# Substitutions in a minibinder against 5-carboxymethyl-2-hydroxymuconate isomerase

The target was 5-carboxymethyl-2-hydroxymuconate isomerase from Comamonas, and the binder was a helical miniprotein of 91 residues.

Target sequence: MPHMYVEYTNNLQGLNEAALMEALNATVCGHPTVSDEADVKTRIAQVSHYRIGLNSAGRAFAHVELRLMAGRTAEVKKELSDRIAAVLKSVIPAQAGLEVQLSVDIVDMDKPSYFKGKL

Starting binder: GERMIRRLFRIANQFLDEAVRGRSKEAFRIFIMLNRLVVLLKKGPRAREEARRLLEEAEREAREYLERNPDFARRFDFELFEEFIREFEAQ

Backbone model:
């Protein structure tokens, strides 16, 4: 049951949020280990209150957390994180005057305690 | 099945790498179409006609891109691409 959480600093310019989420979902849904495309859920938030190290001037970040049921190998998780990073690089426009840090974290979810159902 | 999906996934990754290297909107669009095709293939026979139509479009765009971009074409795994096409058509 993949869940994606995307956060980015409000000083990034020209980011099309809908296009980013579409690309992220296509990328994760297209991965061989994802069985049901309808299970992939993504939300995105622009962060207006943030700090980057000891000096935020000229700095920005975009971060994706992908939560998956446990059981995938480290190699599969690295493959997923690399592809998500490449999507970030492709969709985020060039940012003159900013150092933009990108990060992706793959987090295992606890299957025995996870509820999946429909209303 | 699974072999065909794995081949398509590898093909799609080549277009994503090209999209990043060349900042190519066209390569990125092809990458997205190929991932949508993977989703259709996972749905099996009931989505085959939709998958065929998307493959026809994606193949046309991919071949046009390769013709226009010879540096990428030299790196592209054409054998993998042709194997996928043959496997799809044999189903």
């Amino acid at each position: 049951m993949p869940h994606m959480y995307v956060e980015y600093t409000n000083n990034l310019q020209g980011l099309n949020e809908a296009a980013l989420m579409e690309a992220l979902n296509a990328t994760v849904c297209g991965h061989p280990t994802v069985s049901d495309e309808a299970d992939v859920k993504t939300r995105i938030a622009q962060v207006s209150h943030y700090r980057i190290g000891l000096n935020s001037a000229g700095r920005a970040f975009a971060h994706v957390e992908l939560r998956l049921m446990a059981g995938r190998t480290a190699e599969v998780k690295k493959e997923l994180s690399d592809r998500i990073a490449a999507v970030l690089k492709s969709v985020i426009p060039a940012q003159a005057g900013l150092e933009v840090q990108l990060s992706v974290d793959i987090v295992d979810m606890d299957k025995p305690s996870y509820f999946k159902g429909k209303l | 099945g699974e072999r065909m999906i794995r081949r398509l996934f590898r093909i799609a990754n080549q277009f994503l790498d090209e999209a990043v290297r060349g900042r190519s909107k066209e390569a990125f669009r092809i990458f997205i179409m190929l991932n949508r095709l993977v989703v259709l293939l996972k749905k099996g026979p009931r989505a085959r006609e939709e998958a065929r139509r998307l493959l026809e479009e994606a193949e046309r765009e991919a071949r046009e891109y390769l013709e226009r971009n010879p540096d990428f074409a030299r790196r592209f795994d054409f054998e993998l691409f042709e194997e996928f096409i043959r496997e799809f058509e044999a189903q």

The site comprised two largely helical stretches of the target, E22 to E37 and E79 to A94. The first included a loop carrying H31, P32 and V34, and the second presented R83 near the nonpolar A86, V87 and V91. The binder's first two helices lay across this surface.

All structures and outcomes described here were computed, and none was tested in the laboratory. Each mutant was compared with the parent sequence, meaning the best design up to that point. Substitutions always refer to the binder.

## F9L

F9, in the binder's first helix, rested against target G30, H31, P32 and E79. With leucine in its place, the mutant ranked far worse. L9 reached only P32, and binder R6 lost its own contact with that proline. The broad aromatic ring probably spanned a gap between the two target stretches that leucine could not cover.

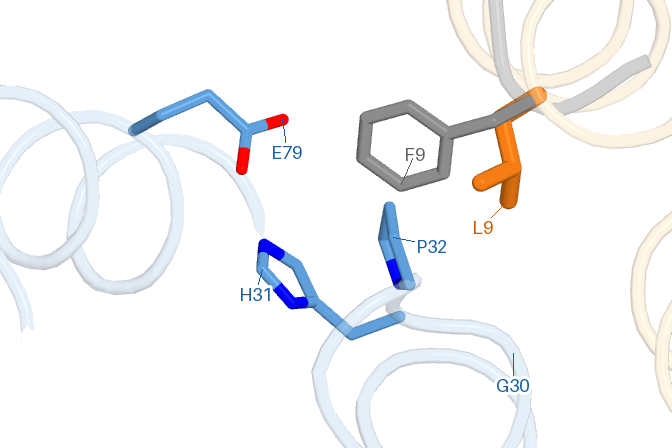
The F9L substitution beside target G30, H31, P32 and E79, with the old side chain in gray, the new one in orange and target residues in blue. Here and below, any dashes link polar atoms that lie close in one sampled model; the text follows the consensus of the predictions, so the two can differ.

## K42M

K42, in the second helix, donated hydrogen bonds to the target backbone at C29, H31 and V34. Changing it to methionine was expected to hurt badly. M42 merely leaned on P32. Methionine has a similar shape to lysine but no ammonium group, so the likely cost was leaving the loop's carbonyl oxygens without a donor.

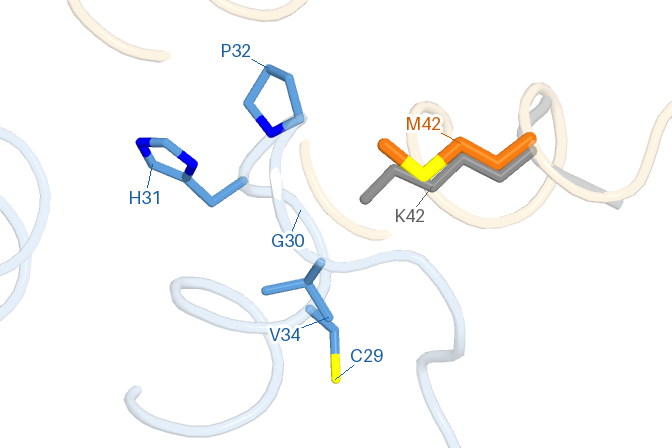
K42M with target C29, G30, H31, P32 and V34.

## V20S

V20, in the first helix, touched target A86 and K89. The predicted effect of serine here was negative. S20 only grazed A86, K89 and S90, suggesting that a small polar group could not replace valine's nonpolar bulk.

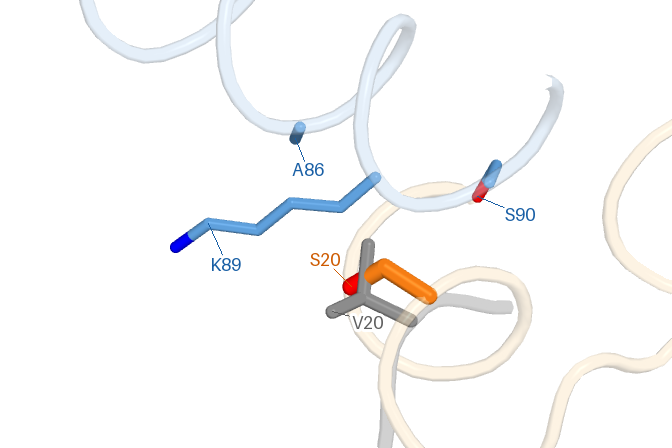
V20S with target A86, K89 and S90.

## K42R

Arginine replaced the lysine that bonded to the backbone of target C29, H31 and V34. The modelled interface deteriorated. R42 lay against P32 and hydrogen-bonded to the backbone of P32 and V34, but not to C29 or H31. Although the charge was preserved, the flat guanidinium group apparently suited this loop less well than lysine's compact tip.

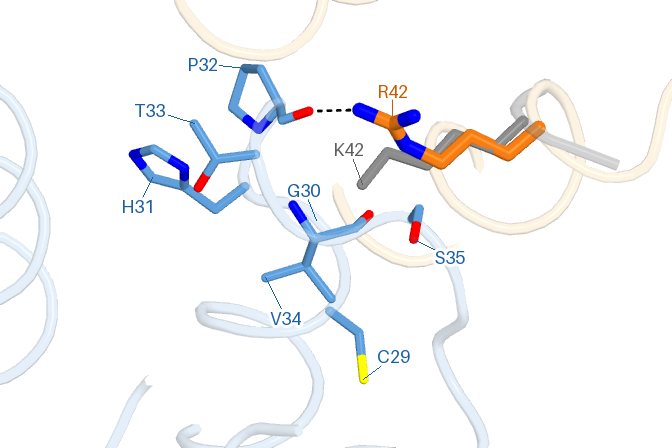
K42R with target residues C29 through S35.

## V39E

V39, in the second helix, sat against target C29 and E37. The glutamate mutant was predicted to bind much worse. E39 touched the same residues, but brought its negative charge close to that of E37. Repulsion probably outweighed whatever packing remained.

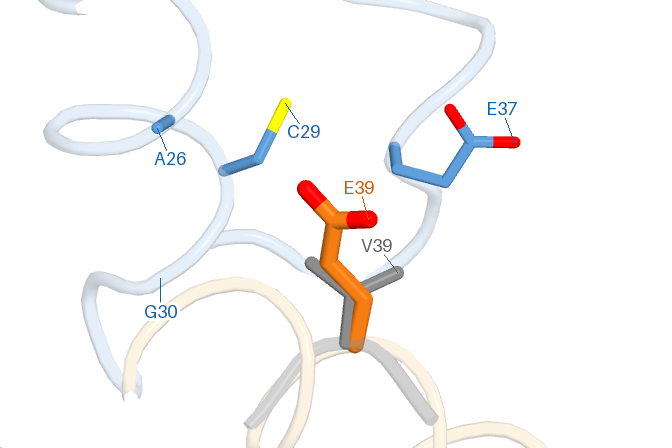
V39E with target A26, C29, G30 and E37.

## N35A

N35, also in the second helix, contacted target A26 and G30. When it was trimmed to alanine, the design ranked far worse. A35 kept A26 but no longer reached G30. Glycine leaves the surface of a helix exposed, and a methyl group may have been too little to cover it.

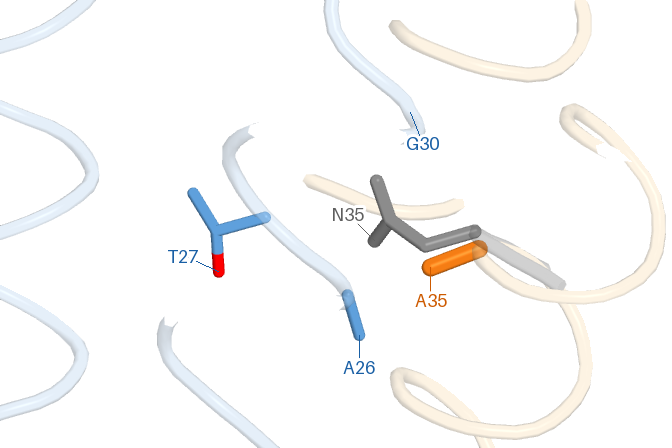
N35A with target A26, T27 and G30.

## N35E

The same asparagine, facing target A26 and G30, next became glutamate. The ranking hardly moved, and the parent sequence was kept. E35 stayed on A26, gave up G30 and formed a salt bridge with target R83. The new charge pair may have roughly offset the lost contact.

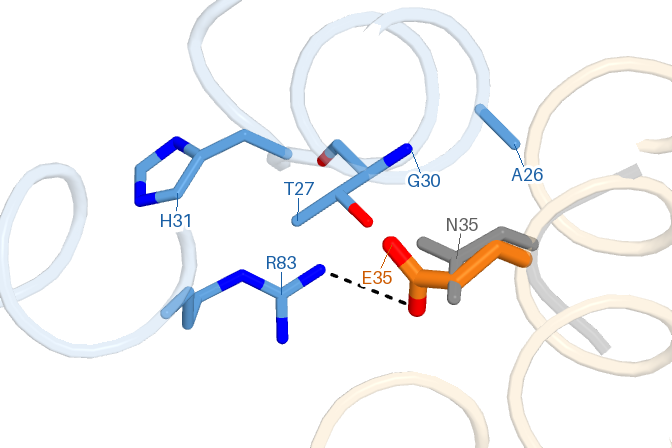
N35E with target A26, T27, G30, H31 and R83.

## K42S

Serine was substituted for K42, the donor to the backbone of target C29, H31 and V34. The change was expected to hurt. S42 made no lasting contact with the target, and binder R6 left P32, while binder K43 gained a salt bridge with target E37. Serine was presumably too short to reach the loop. The new bridge may have made the loss milder than with methionine.

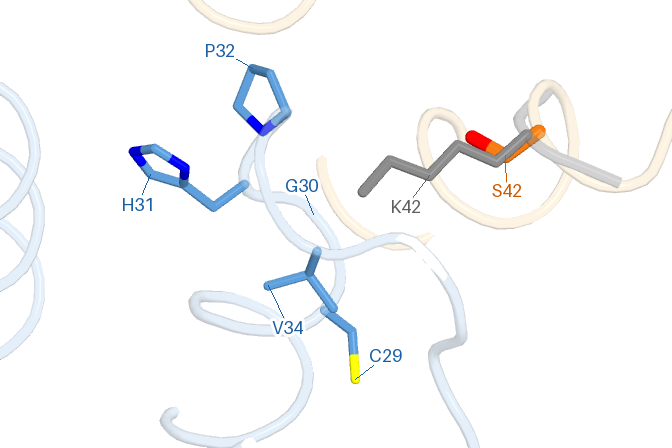
K42S with target C29, G30, H31, P32 and V34.

## F31L

Binder F31, in the second helix, lay against target T27 and V87. With leucine there, the modelled interface deteriorated sharply. L31 lost both partners and only brushed R83, although binder R36 gained packing against target E22. This position seemed to need the reach of an aromatic ring.

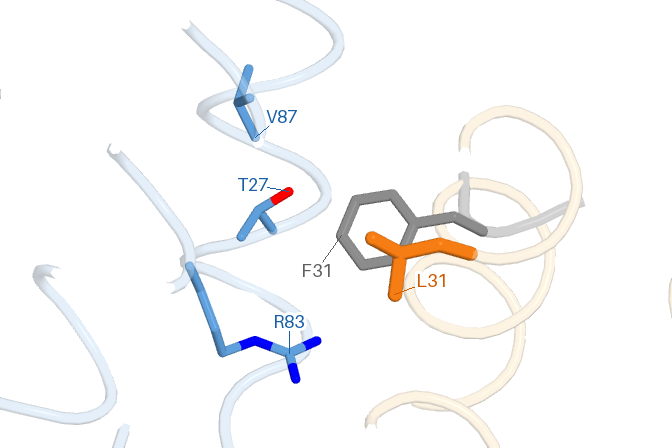
F31L with target T27, R83 and V87.

## N35D

Aspartate, nearly identical in shape to asparagine, replaced N35 over target A26 and G30. The predicted effect was strongly negative. Yet D35 kept both contacts and added a salt bridge with R83, so the contacts did not explain the result. One possibility is that the shorter side chain held its charge in a more buried spot than glutamate had.

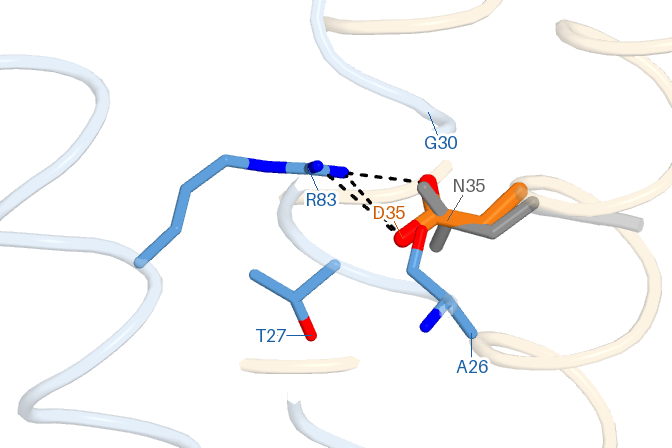
N35D with target A26, T27, G30 and R83.

## L16E

L16, in the first helix, nestled against target R83, A86 and V87. The glutamate mutant ranked worse. E16 formed a salt bridge with R83, touched A86 and hydrogen-bonded to the backbone at V87, while binder N13 gained a backbone hydrogen bond with R83. These polar interactions perhaps failed to repay the cost of drawing a carboxylate out of water onto a partly nonpolar patch.

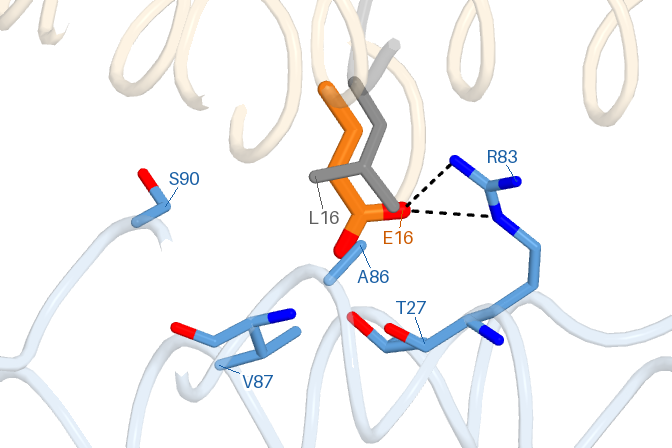
L16E with target T27, R83, A86, V87 and S90.

## V38I

V38, in the second helix, touched only target G30. Lengthening it to isoleucine improved the modelled interface, and the mutant became the parent sequence. I38 still contacted just G30, but its extra carbon may have covered the exposed glycine more snugly. In this design's model, binder N13 and N35 also hydrogen-bonded to target R83, and binder F31 touched T27 and R83.

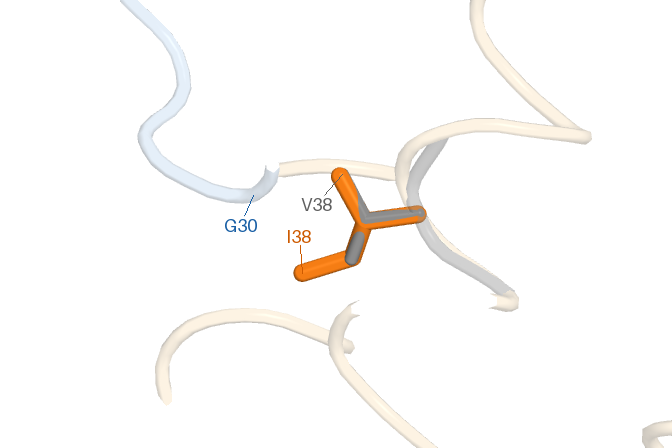
V38I with target G30.

## N35L

In the parent sequence, N35 contacted target A26 and G30 and hydrogen-bonded to R83. Leucine at this position was predicted to bind far worse. L35 rested on A26 and T27 instead. Binder F31 lost T27 and R83, and N13 lost its hydrogen bond to R83, though F9 regained G30 and D17 its salt bridge with R83. Leucine could not bond to the arginine and may have crowded the neighboring ring.

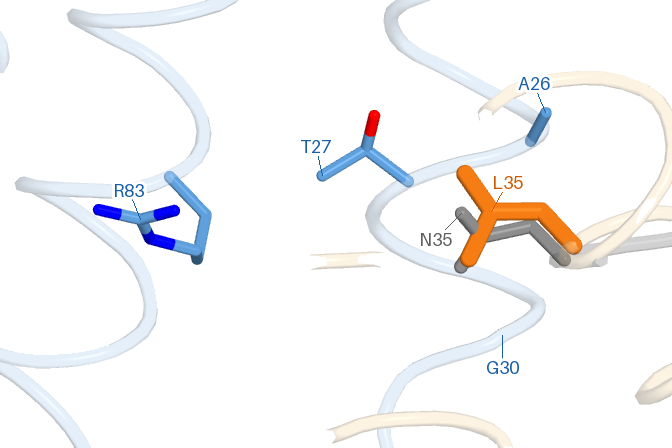
N35L with target A26, T27, G30 and R83.

## F31Y

Binder F31, now lying against target T27 and R83, was changed to tyrosine. The mutant ranked better and was carried forward, together with V38I. Y31 hydrogen-bonded to T27, and binder D17 regained its salt bridge with R83. Binder F9 lost its contact with R83, N13 its hydrogen bond to it, and N35 its contact with G30. Unlike leucine, tyrosine kept the ring, and its hydroxyl probably helped by giving the threonine a polar partner.

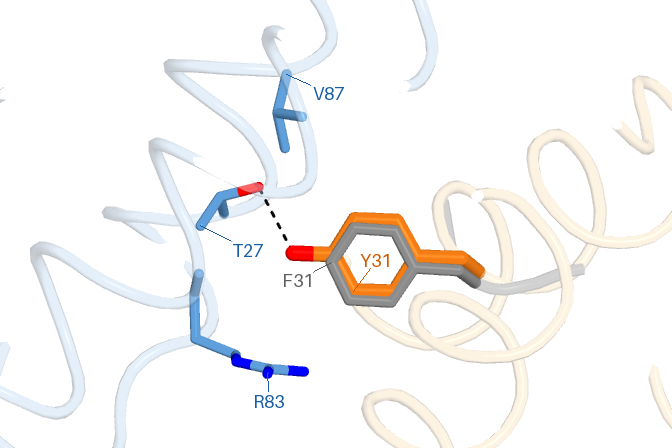
F31Y with target T27, R83 and V87.

## N13L

N13, in the first helix, leaned on target R83. The predicted effect of leucine was neutral, so the parent sequence stayed. L13 leaned on the same arginine. Binder F9 gained packing and a backbone hydrogen bond with R83, while L16 lost V87 and D17 lost its salt bridge. The gains and losses appeared to cancel.

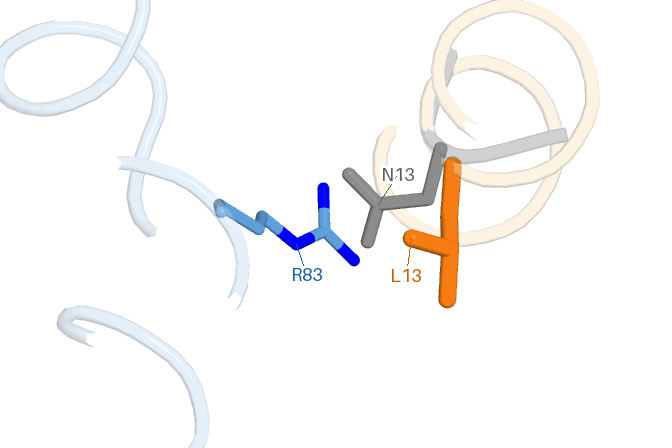
N13L with target R83.

## L16K

Lysine replaced L16, which touched target R83, A86 and V87. The mutant was predicted to bind about as well as the parent sequence and was not adopted. K16 kept R83 and A86 but lost V87. Around R83, binder F9 gained contact, N13 traded packing for a hydrogen bond and D17 lost its salt bridge, while N35 returned to G30. Lysine's long carbon chain may have stood in for leucine, with the charge left near water.

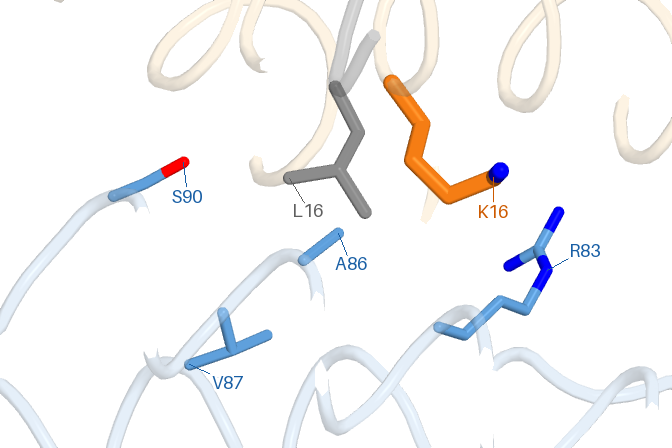
L16K with target R83, A86, V87 and S90.

## F28Y

F28, in the second helix, covered target A23, V87, S90 and V91. Adding a hydroxyl to make tyrosine was expected to hurt. Y28 hydrogen-bonded to the backbone of target A19 and kept A23 and V91, but lost V87 and S90. The longer side chain may have had to shift away from part of this mostly nonpolar patch.

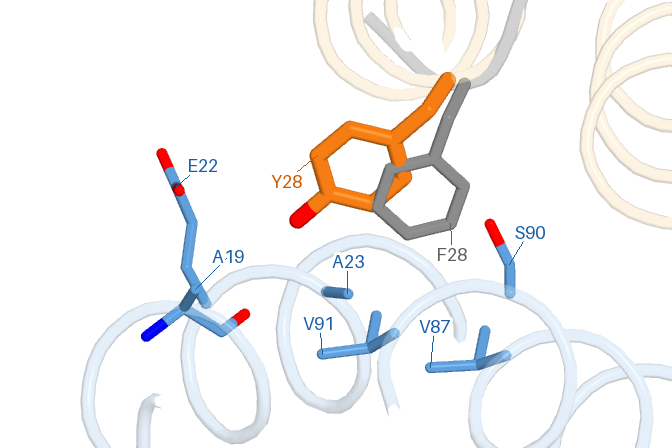
F28Y with target A19, E22, A23, V87, S90 and V91.

## L16I

L16, against target R83, A86 and V87, was exchanged for its isomer isoleucine. The modelled interface was about as good as before, and leucine was retained. I16 touched R83 and A86 without V87, and binder N35 regained G30. As with lysine, the V87 contact seemed dispensable when enough hydrocarbon lay against the other residues.

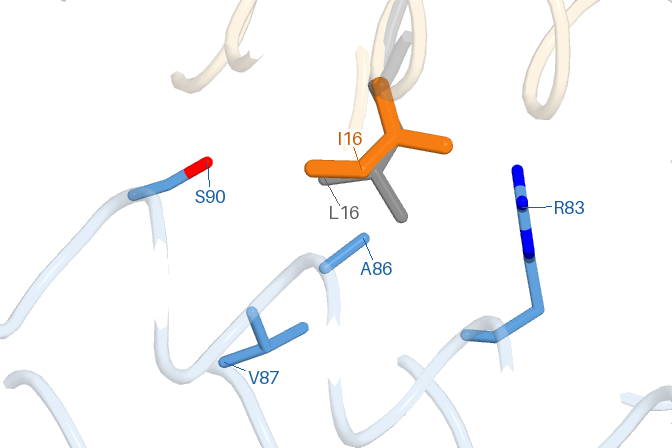
L16I with target R83, A86, V87 and S90.

## F28L

Leucine replaced the F28 ring over target A23, V87, S90 and V91. The predicted effect was positive, and this mutant became the parent sequence. L28 itself made only glancing contact with A23, S90 and V91. Elsewhere, binder Y31 settled against T27, I32 reached E22 and N35 regained G30. A smaller side chain may have let the second helix sit closer, which would also fit the poorer result with the larger tyrosine.

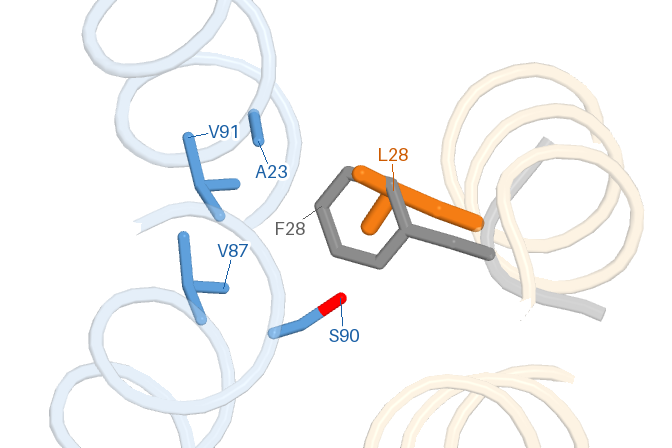
F28L with target A23, V87, S90 and V91.

## The design with F28L/F31Y/V38I

The best design overall carried F28L/F31Y/V38I, all in the second helix. It ranked far better than the starting binder, and its interface was predicted with confidence. In its model, binder loop residue R23 also hydrogen-bonded to the backbone of target K89 and I92.

Final binder: GERMIRRLFRIANQFLDEAVRGRSKEALRIYIMLNRLIVLLKKGPRAREEARRLLEEAEREAREYLERNPDFARRFDFELFEEFIREFEAQ

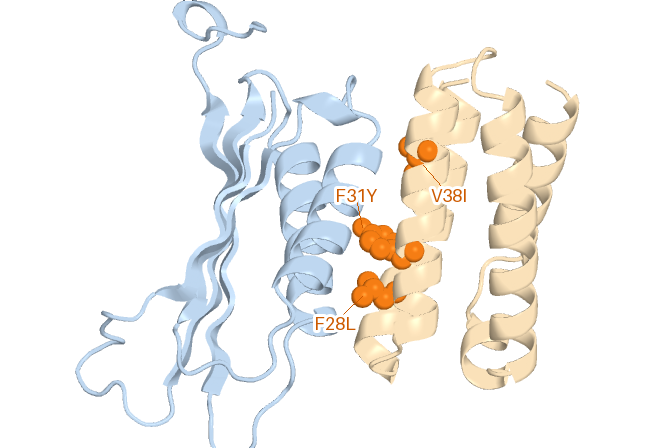
The final complex, with the target in pale blue, the binder in pale orange and the side chains that differ from the start as orange spheres.

## What the predictions favored for this target

At the target loop around H31 and P32, the predictions favored an aromatic ring at binder position 9 and lysine at 42, where methionine, arginine and serine all fell short. Along the adjoining helix, they favored tyrosine at 31 to bond with T27, isoleucine at 38 over G30, and valine at 39 beside C29. Position 35 accepted asparagine or glutamate, but not alanine, aspartate or leucine.

On the target's other stretch, the preference was for valine over serine at binder position 20, and for leucine over either aromatic residue at 28. Position 16 tolerated leucine, isoleucine or lysine, and position 13 asparagine or leucine. Salt bridges from binder D17 to R83 and from binder R36 to E22 were present in the final model, though neither binder residue was varied.

The changes to avoid were losing the ring at 9 or 31, replacing K42, and placing a negative charge beside target E37. New polar contacts were not enough in themselves: none of the acidic substitutions that added a salt bridge to R83 improved predicted binding.